Researcher: The binder covers a stretch of the target's sheet and the loops and helices beside it, where aromatic side chains lie among charged ones. The target is a bacterial YdhG-like domain-containing protein: MERFDTRVDAYISTFPPAVQLLLLQLRAIIHEEAPDVVETISWGMPTFKYKGTLVFFAGFKKHIGFYPLPSGIEAFAHELAGYHTSKGTIQFPLGAKLPEDLIRKLLRYRIAENEEKAKESRH

The starting design is a helical minibinder: QLSEKEKKFLKIIKDFKKDMKALYKKYKNGEIDKDELEEGVIDLMMSLSEEEFDRLMDLMGEFVPSDDGDYDFEAILIAMEKMAEKLEALQ

Modelled complex:
């Protein structure tokens, strides 16, 4: 199983350079926080698995979408007040820098959730 | 013949397919654009429990966009329909 899936490279390459830059940055942050993460494509979107679905992302015309699942949105609702969000989605506009510290917090929260659920399944 | 777990999952597939079909119809009618369609699909996926989401993501993982980044949304709906029919035939 590969940590890096060439289909994710292909997906990112279909977008304009400004979108590619943000998606590549997000991909790098995910691997830094979750070194054991495995990449796949689900529903045509780059999907990151670590003891289950961890997060996924997508590119759009005017933003990128980051999907830390509903539990991540709920846990950080206060810090997310300045972003367009829905049940499990966060939009990051193309004209701004990614909020790296917030993204890392979301990732660590999701990692801890997946680890805890894996421990409970074992017992 | 279907277990209770399989019956619950069949219902989830049918409900998801119904909502997807309604959303796709809005796209075909010009009521929403491609980005709105794709984000709407993601919102439907996020309404599922984490277990249901993981299982659906695994089942749908074989669908990828075309070379120009477009999804064949009708093929996806047909695949969902076939999965539901297969589960129903086991009853």
């Amino acid at each position: 199983m590969e940590r890096f899936d060439t289909r994710v490279d292909a997906y990112i390459s279909t977008f304009p350079p400004a979108v590619q830059l943000l998606l590549l940055q997000l991909r790098a942050i995910i691997h830094e926080e979750a070194p054991d993460v495995v990449e796949t494509i689900s529903w045509g979107m780059p999907t990151f698995k670590y003891k289950g679905t961890l997060v996924f992302f997508a590119g759009f015309k005017k933003h990128i979408g980051f999907y830390p699942l509903p539990s991540g949105i709920e846990a950080f609702a206060h810090e997310l007040a300045g972003y367009h969000t829905s049940k499990g989605t966060i939009q990051f506009p193309l004209g701004a820098k990614l909020p790296e510290d917030l993204i890392r917090k979301l990732l660590r929260y999701r990692i801890a959730e997946n680890e805890e659920k894996a421990k409970e399944s074992r017992h | 013949q279907l277990s209770e777990k399989e019956k619950k999952f069949l219902k989830i597939i049918k409900d998801f397919k119904k909502d997807m079909k309604a959303l796709y119809k809005k796209y075909k009618n010009g009521e929403i654009d491609k980005d709105e369609l794709e984000e709407g699909v993601i919102d439907l996926m996020m309404s599922l429990s984490e277990e249901e989401f993981d299982r659906l993501m695994d089942l749908m993982g074989e669908f990828v966009p075309s070379d120009d980044g477009d999804y064949d949304f009708e093929a996806i709906l047909i695949a969902m329909e076939k999965m539901a029919e297969k589960l129903e035939a086991l009853q």

Modeller: All structures and outcomes here come from prediction, with no laboratory measurement behind them. Each round alters the reference, meaning the best design so far.

Researcher: Does binding improve with isoleucine in place of Asp68 and histidine in place of Asp70?

Modeller: Yes, predicted binding improves, and this becomes the reference. Neither loop aspartate has a lasting target contact, nor does Ile68, while His70 grazes target Trp43 and Gly44. Two negative charges go and the binder shifts position, so neither change can be credited alone.

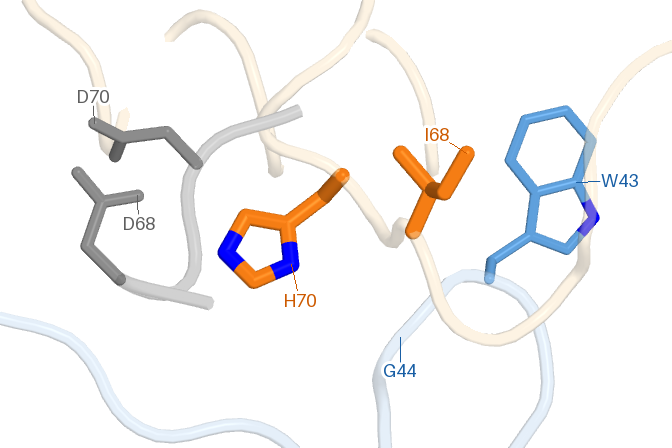
Ile68 and His70 with target Trp43 and Gly44, the old binder overlaid on the new pose: old side chains gray, new orange, target residues blue. Throughout, dashed lines are the polar contacts of just the one model drawn; the text follows the consensus of the predictions, so the two can differ.

Researcher: Is leucine in place of Ile42 likely to make the binder stickier?

Modeller: No, it is predicted to be less sticky. This helix 2 position keeps target Met45 and Tyr67 and adds Phe56, but binder Glu39 and Met46 lose target Tyr67. Both side chains are hydrophobic, so branching may matter.

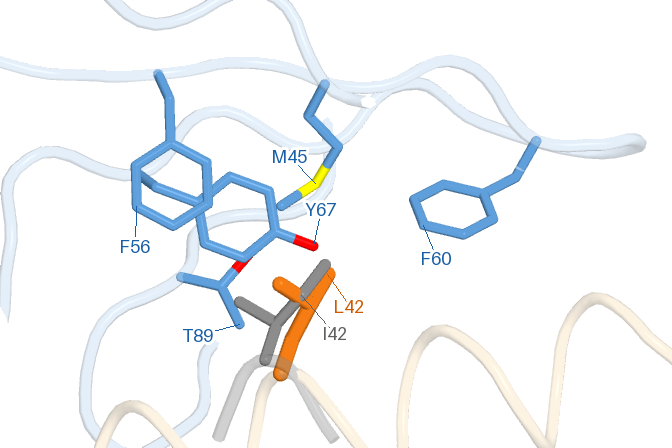
Leucine in place of Ile42, with target Met45, Phe56 and Tyr67.

Researcher: Does asparagine in place of Asp54 gain or lose affinity?

Modeller: Neither; predicted affinity is conserved, so the reference stands. Neither residue steadily reaches the target from helix 3, suggesting the charge matters little at this stage.

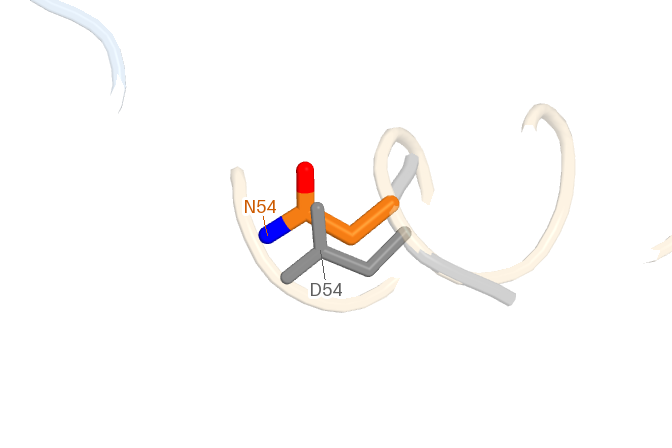
Asparagine in place of Asp54, with no target residue close enough to draw.

Researcher: Does the binder hold on more tightly with tryptophan in place of its Met45?

Modeller: Seemingly not; its modelled grip loosens. The ring keeps target Trp43 and adds target Met45, but binder Glu39 and Met46 again lose target Tyr67. Its bulk may disturb how helix 2 sits.

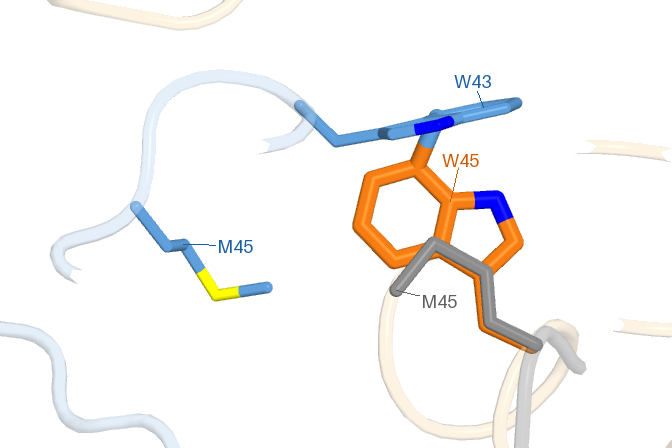
Tryptophan in place of binder Met45, with target Trp43 and Met45.

Researcher: Is aspartate in place of Ser47 likely to hurt the interaction?

Modeller: No, the predicted interaction stays about the same, and the serine remains. A glancing contact from helix 2 to target Lys87 becomes a salt bridge, perhaps offset by the cost of drawing charges out of water.

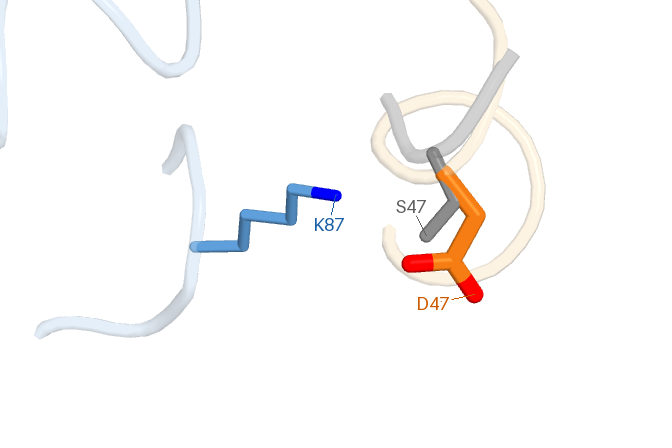
Aspartate in place of Ser47, with target Lys87.

Researcher: Does histidine in place of Ile76 improve binding?

Modeller: Yes, computed binding improves, and the change is kept. Isoleucine only brushes target Trp43 from helix 4, whereas histidine rests against it, plausibly a better fit. Binder Phe53 also gains target Thr53 and Leu69.

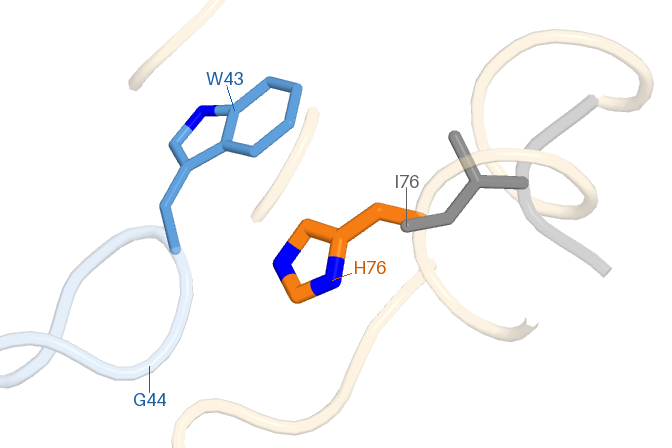
Histidine in place of Ile76, with target Trp43 and Gly44.

Researcher: Is the binder stickier with aspartate in place of Ile42?

Modeller: No, it is predicted to be far less sticky. Isoleucine lies against target Met45 and Tyr67; with aspartate, the binder cannot be placed reliably. Burying a charge in that hydrophobic patch is probably costly.

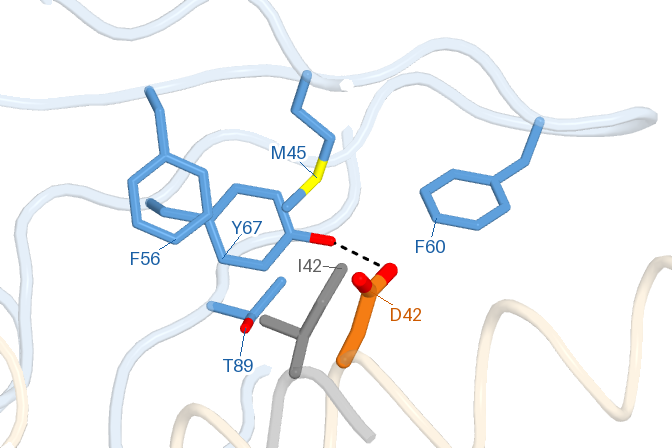
Aspartate in place of Ile42, with target Met45, Phe56 and Tyr67.

Researcher: What happens to affinity with histidine in place of Met46?

Modeller: Predicted affinity is conserved, and the reference stands. Histidine keeps this helix 2 position against target Phe56, Tyr67, Pro70 and Gly88. It loses target Leu69 but adds a backbone hydrogen bond to Lys87, possibly an even trade.

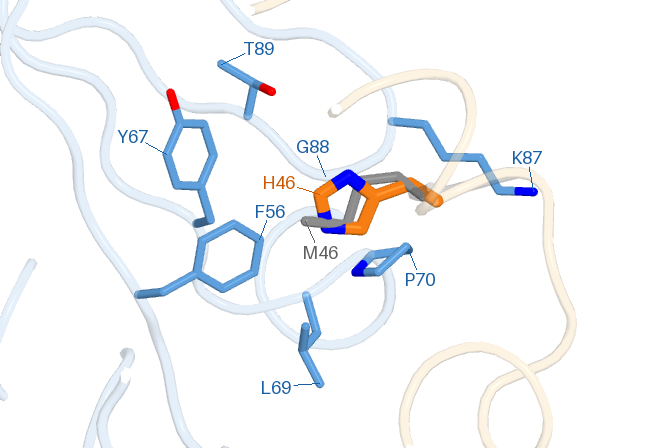
Histidine in place of Met46, with target Phe56, Tyr67, Pro70 and Lys87.

Researcher: Do isoleucine in place of Asp54 and phenylalanine in place of His76 tighten the hold?

Modeller: Seemingly not; the modelled grip loosens greatly. Position 54 swaps a faint touch on target Thr53 for packing against Leu69, while Phe76 still meets target Trp43. Binder Met46 loses that same leucine, so Ile54 may crowd it out, but either change could be responsible.

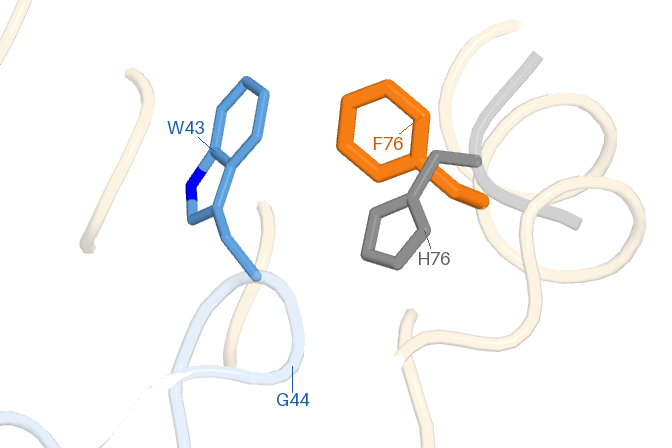
Phenylalanine in place of His76, with target Trp43 and Gly44.

Researcher: Do leucine in place of Met46 and methionine in place of Ser66 hurt?

Modeller: No, the computed interaction is much the same, and neither is kept. Leu46 retains target Phe56, Leu69 and Gly88 but loses Tyr67 and Pro70. In the loop, Met66 keeps target Ile41 and drops a backbone hydrogen bond to Arg7. Both positions seem tolerant.

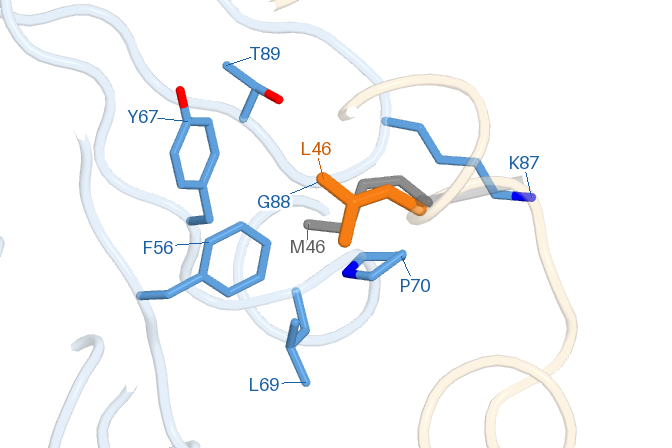
Leucine in place of Met46, with target Phe56, Leu69 and Gly88.

Researcher: Against the reference, does isoleucine in place of Gly69 improve binding?

Modeller: Yes, predicted binding improves greatly, giving a new reference. Glycine only skims target Tyr11, Thr14 and Gly44. Isoleucine settles against target Arg7 and Ala10, and binder His70 gains target Tyr11 and Phe15. A hydrophobic, less flexible residue probably anchors the loop to this target helix.

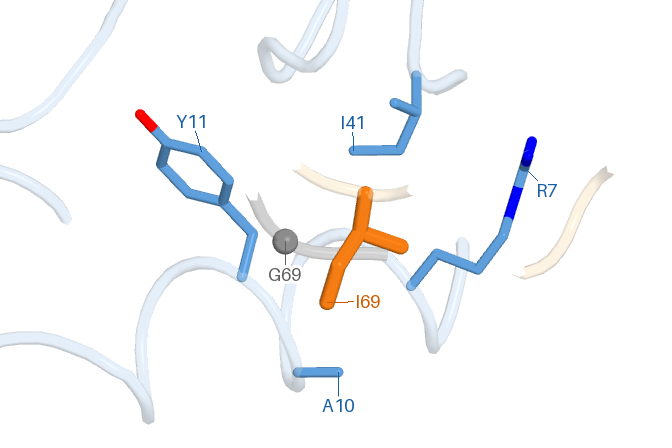
Isoleucine in place of Gly69, with target Arg7, Ala10 and Tyr11.

Researcher: Do leucine in place of Phe53 and valine in place of Met57 make it stickier?

Modeller: Yes, it is predicted to be stickier, and both helix 3 changes carry forward. Leu53 keeps target Phe56 and Leu69 but releases Thr53. Val57 keeps target Phe56, loses Thr47 and exchanges packing against Ser42 for a backbone hydrogen bond. Together, the smaller side chains may seat the helix better.

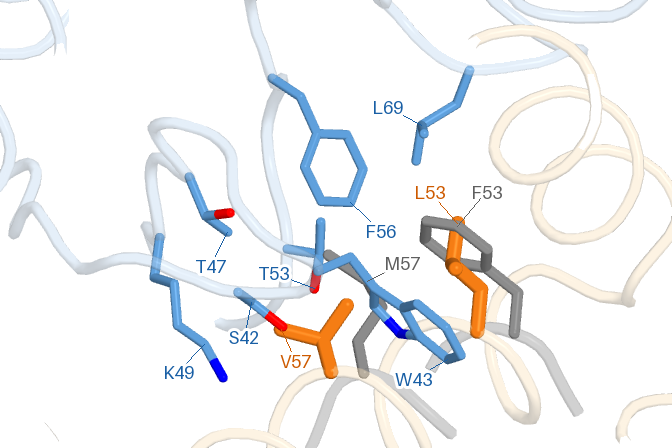
Leu53 and Val57 replacing phenylalanine and methionine, with target Ser42, Phe56 and Leu69.

Researcher: Does tyrosine in place of Leu56 gain or lose affinity?

Modeller: It loses predicted affinity. Either residue meets target Trp43 from helix 3, but with tyrosine, binder Phe16 and Met20 lose that tryptophan. The larger ring may displace its neighbours.

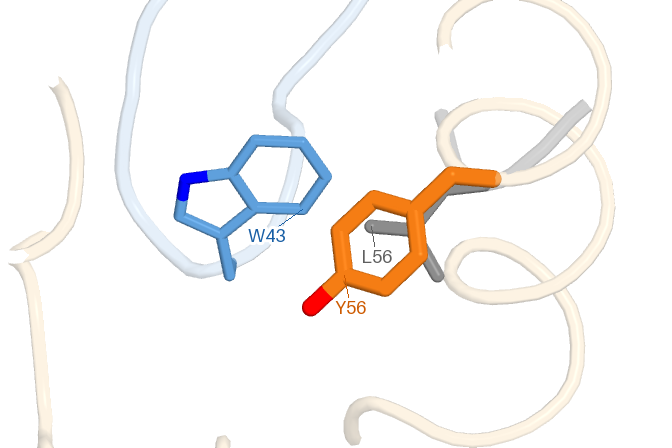
Tyrosine in place of Leu56, with target Trp43.

Researcher: Is the hold tighter with leucine in place of Asp35 and phenylalanine in place of Leu53?

Modeller: Seemingly not; the computed grip is far looser. On helix 2, Leu35 keeps target Phe60 but forfeits aspartate's salt bridge to Lys61 and hydrogen bond to its backbone. Phe53 regains target Thr53. The lost polar bonds are a plausible cause, though this round cannot separate the changes.

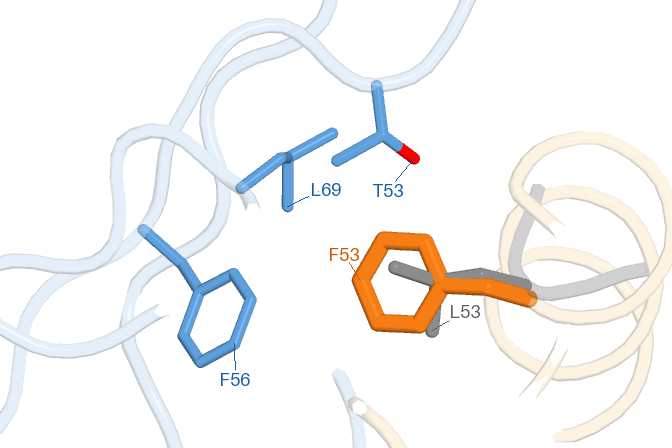
Phenylalanine in place of Leu53, with target Thr53, Phe56 and Leu69.

Researcher: Is methionine in place of Ile69 likely to hurt?

Modeller: No, the predicted interaction stays similar, and isoleucine remains. Both reach target Arg7 and Ala10 from the loop, suggesting that covering this spot matters more than exact shape.

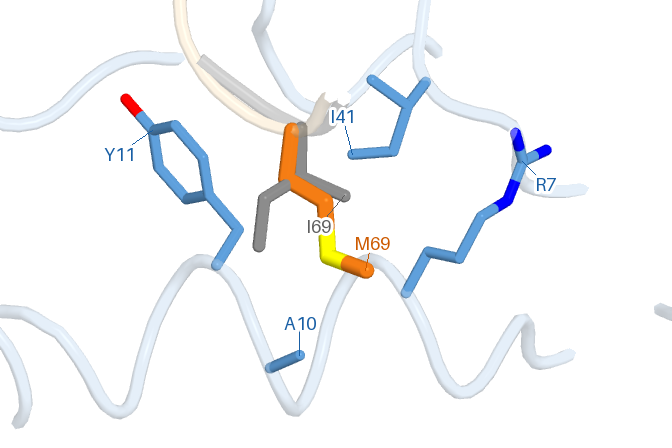
Methionine in place of Ile69, with target Arg7 and Ala10.

Researcher: Does binding improve with tyrosine in place of Glu50 and alanine in place of Asp58?

Modeller: No, predicted binding is on a par, so the reference stands. Helix 3 gives up salt bridges from Glu50 to target Arg110 and Lys117, and from Asp58 to target Lys49. Tyr50 may compensate by lying against target Thr53, Leu69 and Lys117 and hydrogen bonding to the Thr53 backbone.

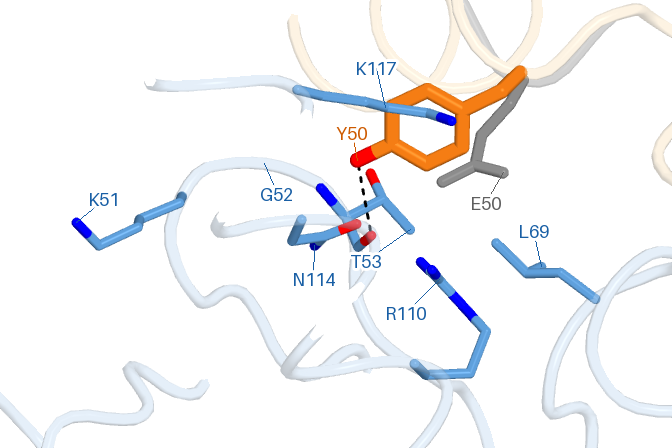
Tyrosine in place of Glu50, with target Thr53, Leu69, Arg110 and Lys117.

Researcher: Is it stickier with phenylalanine in place of Met20 and arginine in place of Tyr71?

Modeller: No, it is predicted to be much less sticky. Phe20 maintains helix 1's contact with target Trp43, but loop position 71 abandons that ring and only grazes target Gly59 and Phe60. Losing the aromatic partner may matter, though Phe20 could contribute too.

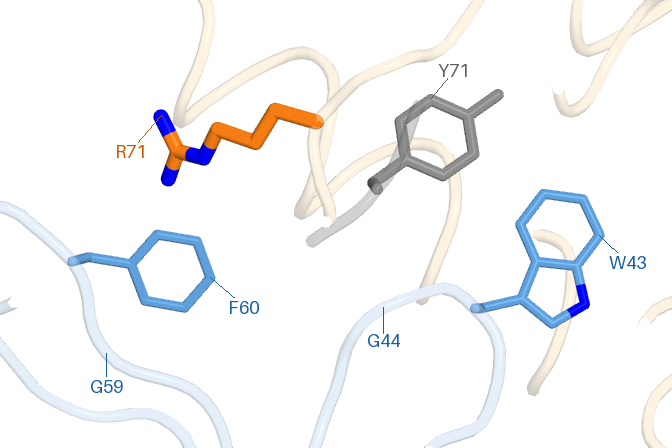
Arginine in place of Tyr71, with target Trp43, Gly59 and Phe60.

Researcher: Is affinity gained or lost with alanine in place of Met60 and valine in place of Met80?

Modeller: Neither; modelled affinity is conserved, and both methionines stay. The shorter residues on helices 3 and 4 still reach target Trp43, so length seems dispensable here.

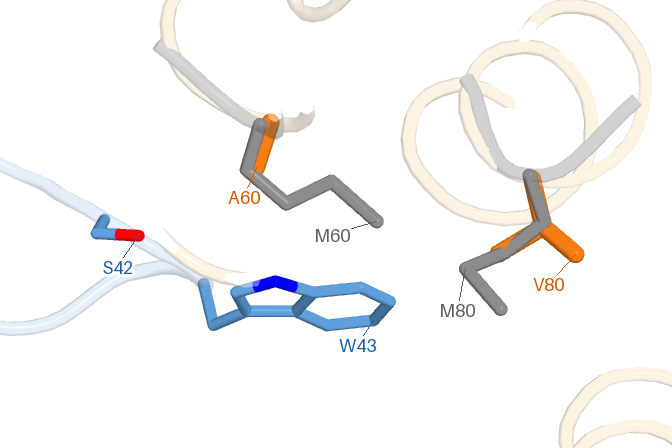
Ala60 and Val80 replacing methionines, with target Ser42 and Trp43.

Researcher: Does histidine in place of Glu38 tighten the hold?

Modeller: Seemingly not; the predicted grip stays similar, and the change is dropped. Glutamate on helix 2 scarcely reaches target Phe60, whereas histidine lies against it and Gly44 and hydrogen bonds to the Trp43 backbone. Binder Asp35 loses packing against target Lys61, perhaps cancelling the gain.

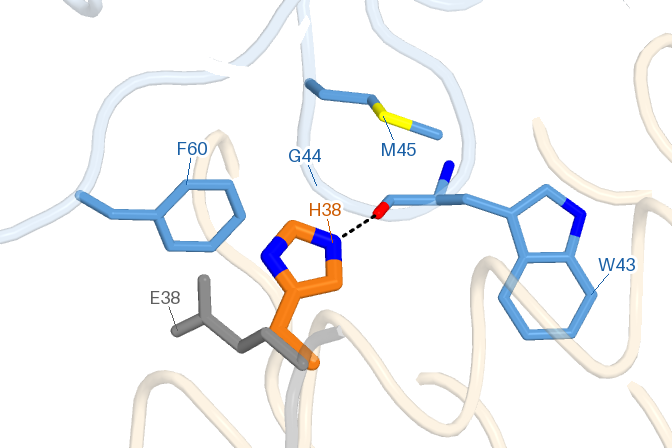
Histidine in place of Glu38, with target Trp43, Gly44 and Phe60.

Researcher: Which design is best overall?

Modeller: The one carrying Leu53, Val57, Ile68, Ile69, His70 and His76. Its interface is confidently modelled, and it is predicted to bind far better than the start: QLSEKEKKFLKIIKDFKKDMKALYKKYKNGEIDKDELEEGVIDLMMSLSEEELDRLVDLMGEFVPSDIIHYDFEAHLIAMEKMAEKLEALQ

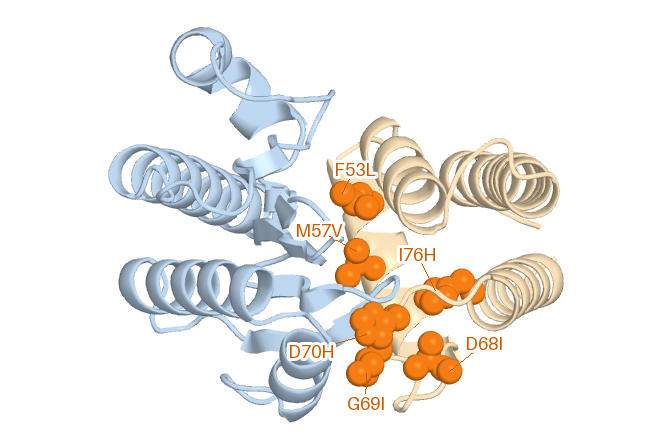
The final complex, target pale blue and binder pale orange, with side chains that differ from the start as orange spheres.

Researcher: What does this target want from a binder?

Modeller: The predictions favor enclosing target Trp43 with hydrophobic and ring-bearing side chains, including binder Phe16, Met20, Met45, Leu56, Tyr71 and His76. Across target Met45, Phe56, Tyr67 and Leu69, they favor modest aliphatic residues: binder Ile42, and Leu53 paired with Val57, with more freedom at 46. A hydrophobic side chain at binder 69 suits target Arg7 and Ala10. At the edge, binder Asp35 against target Lys61 seems worth keeping, whereas an extra salt bridge need not help.

They disfavor leucine and especially aspartate at binder 42, and bulky rings at 45 or 56. The pairs Ile54 with Phe76, Leu35 with Phe53, and Phe20 with Arg71 are also best avoided, though the blame within each pair is unresolved.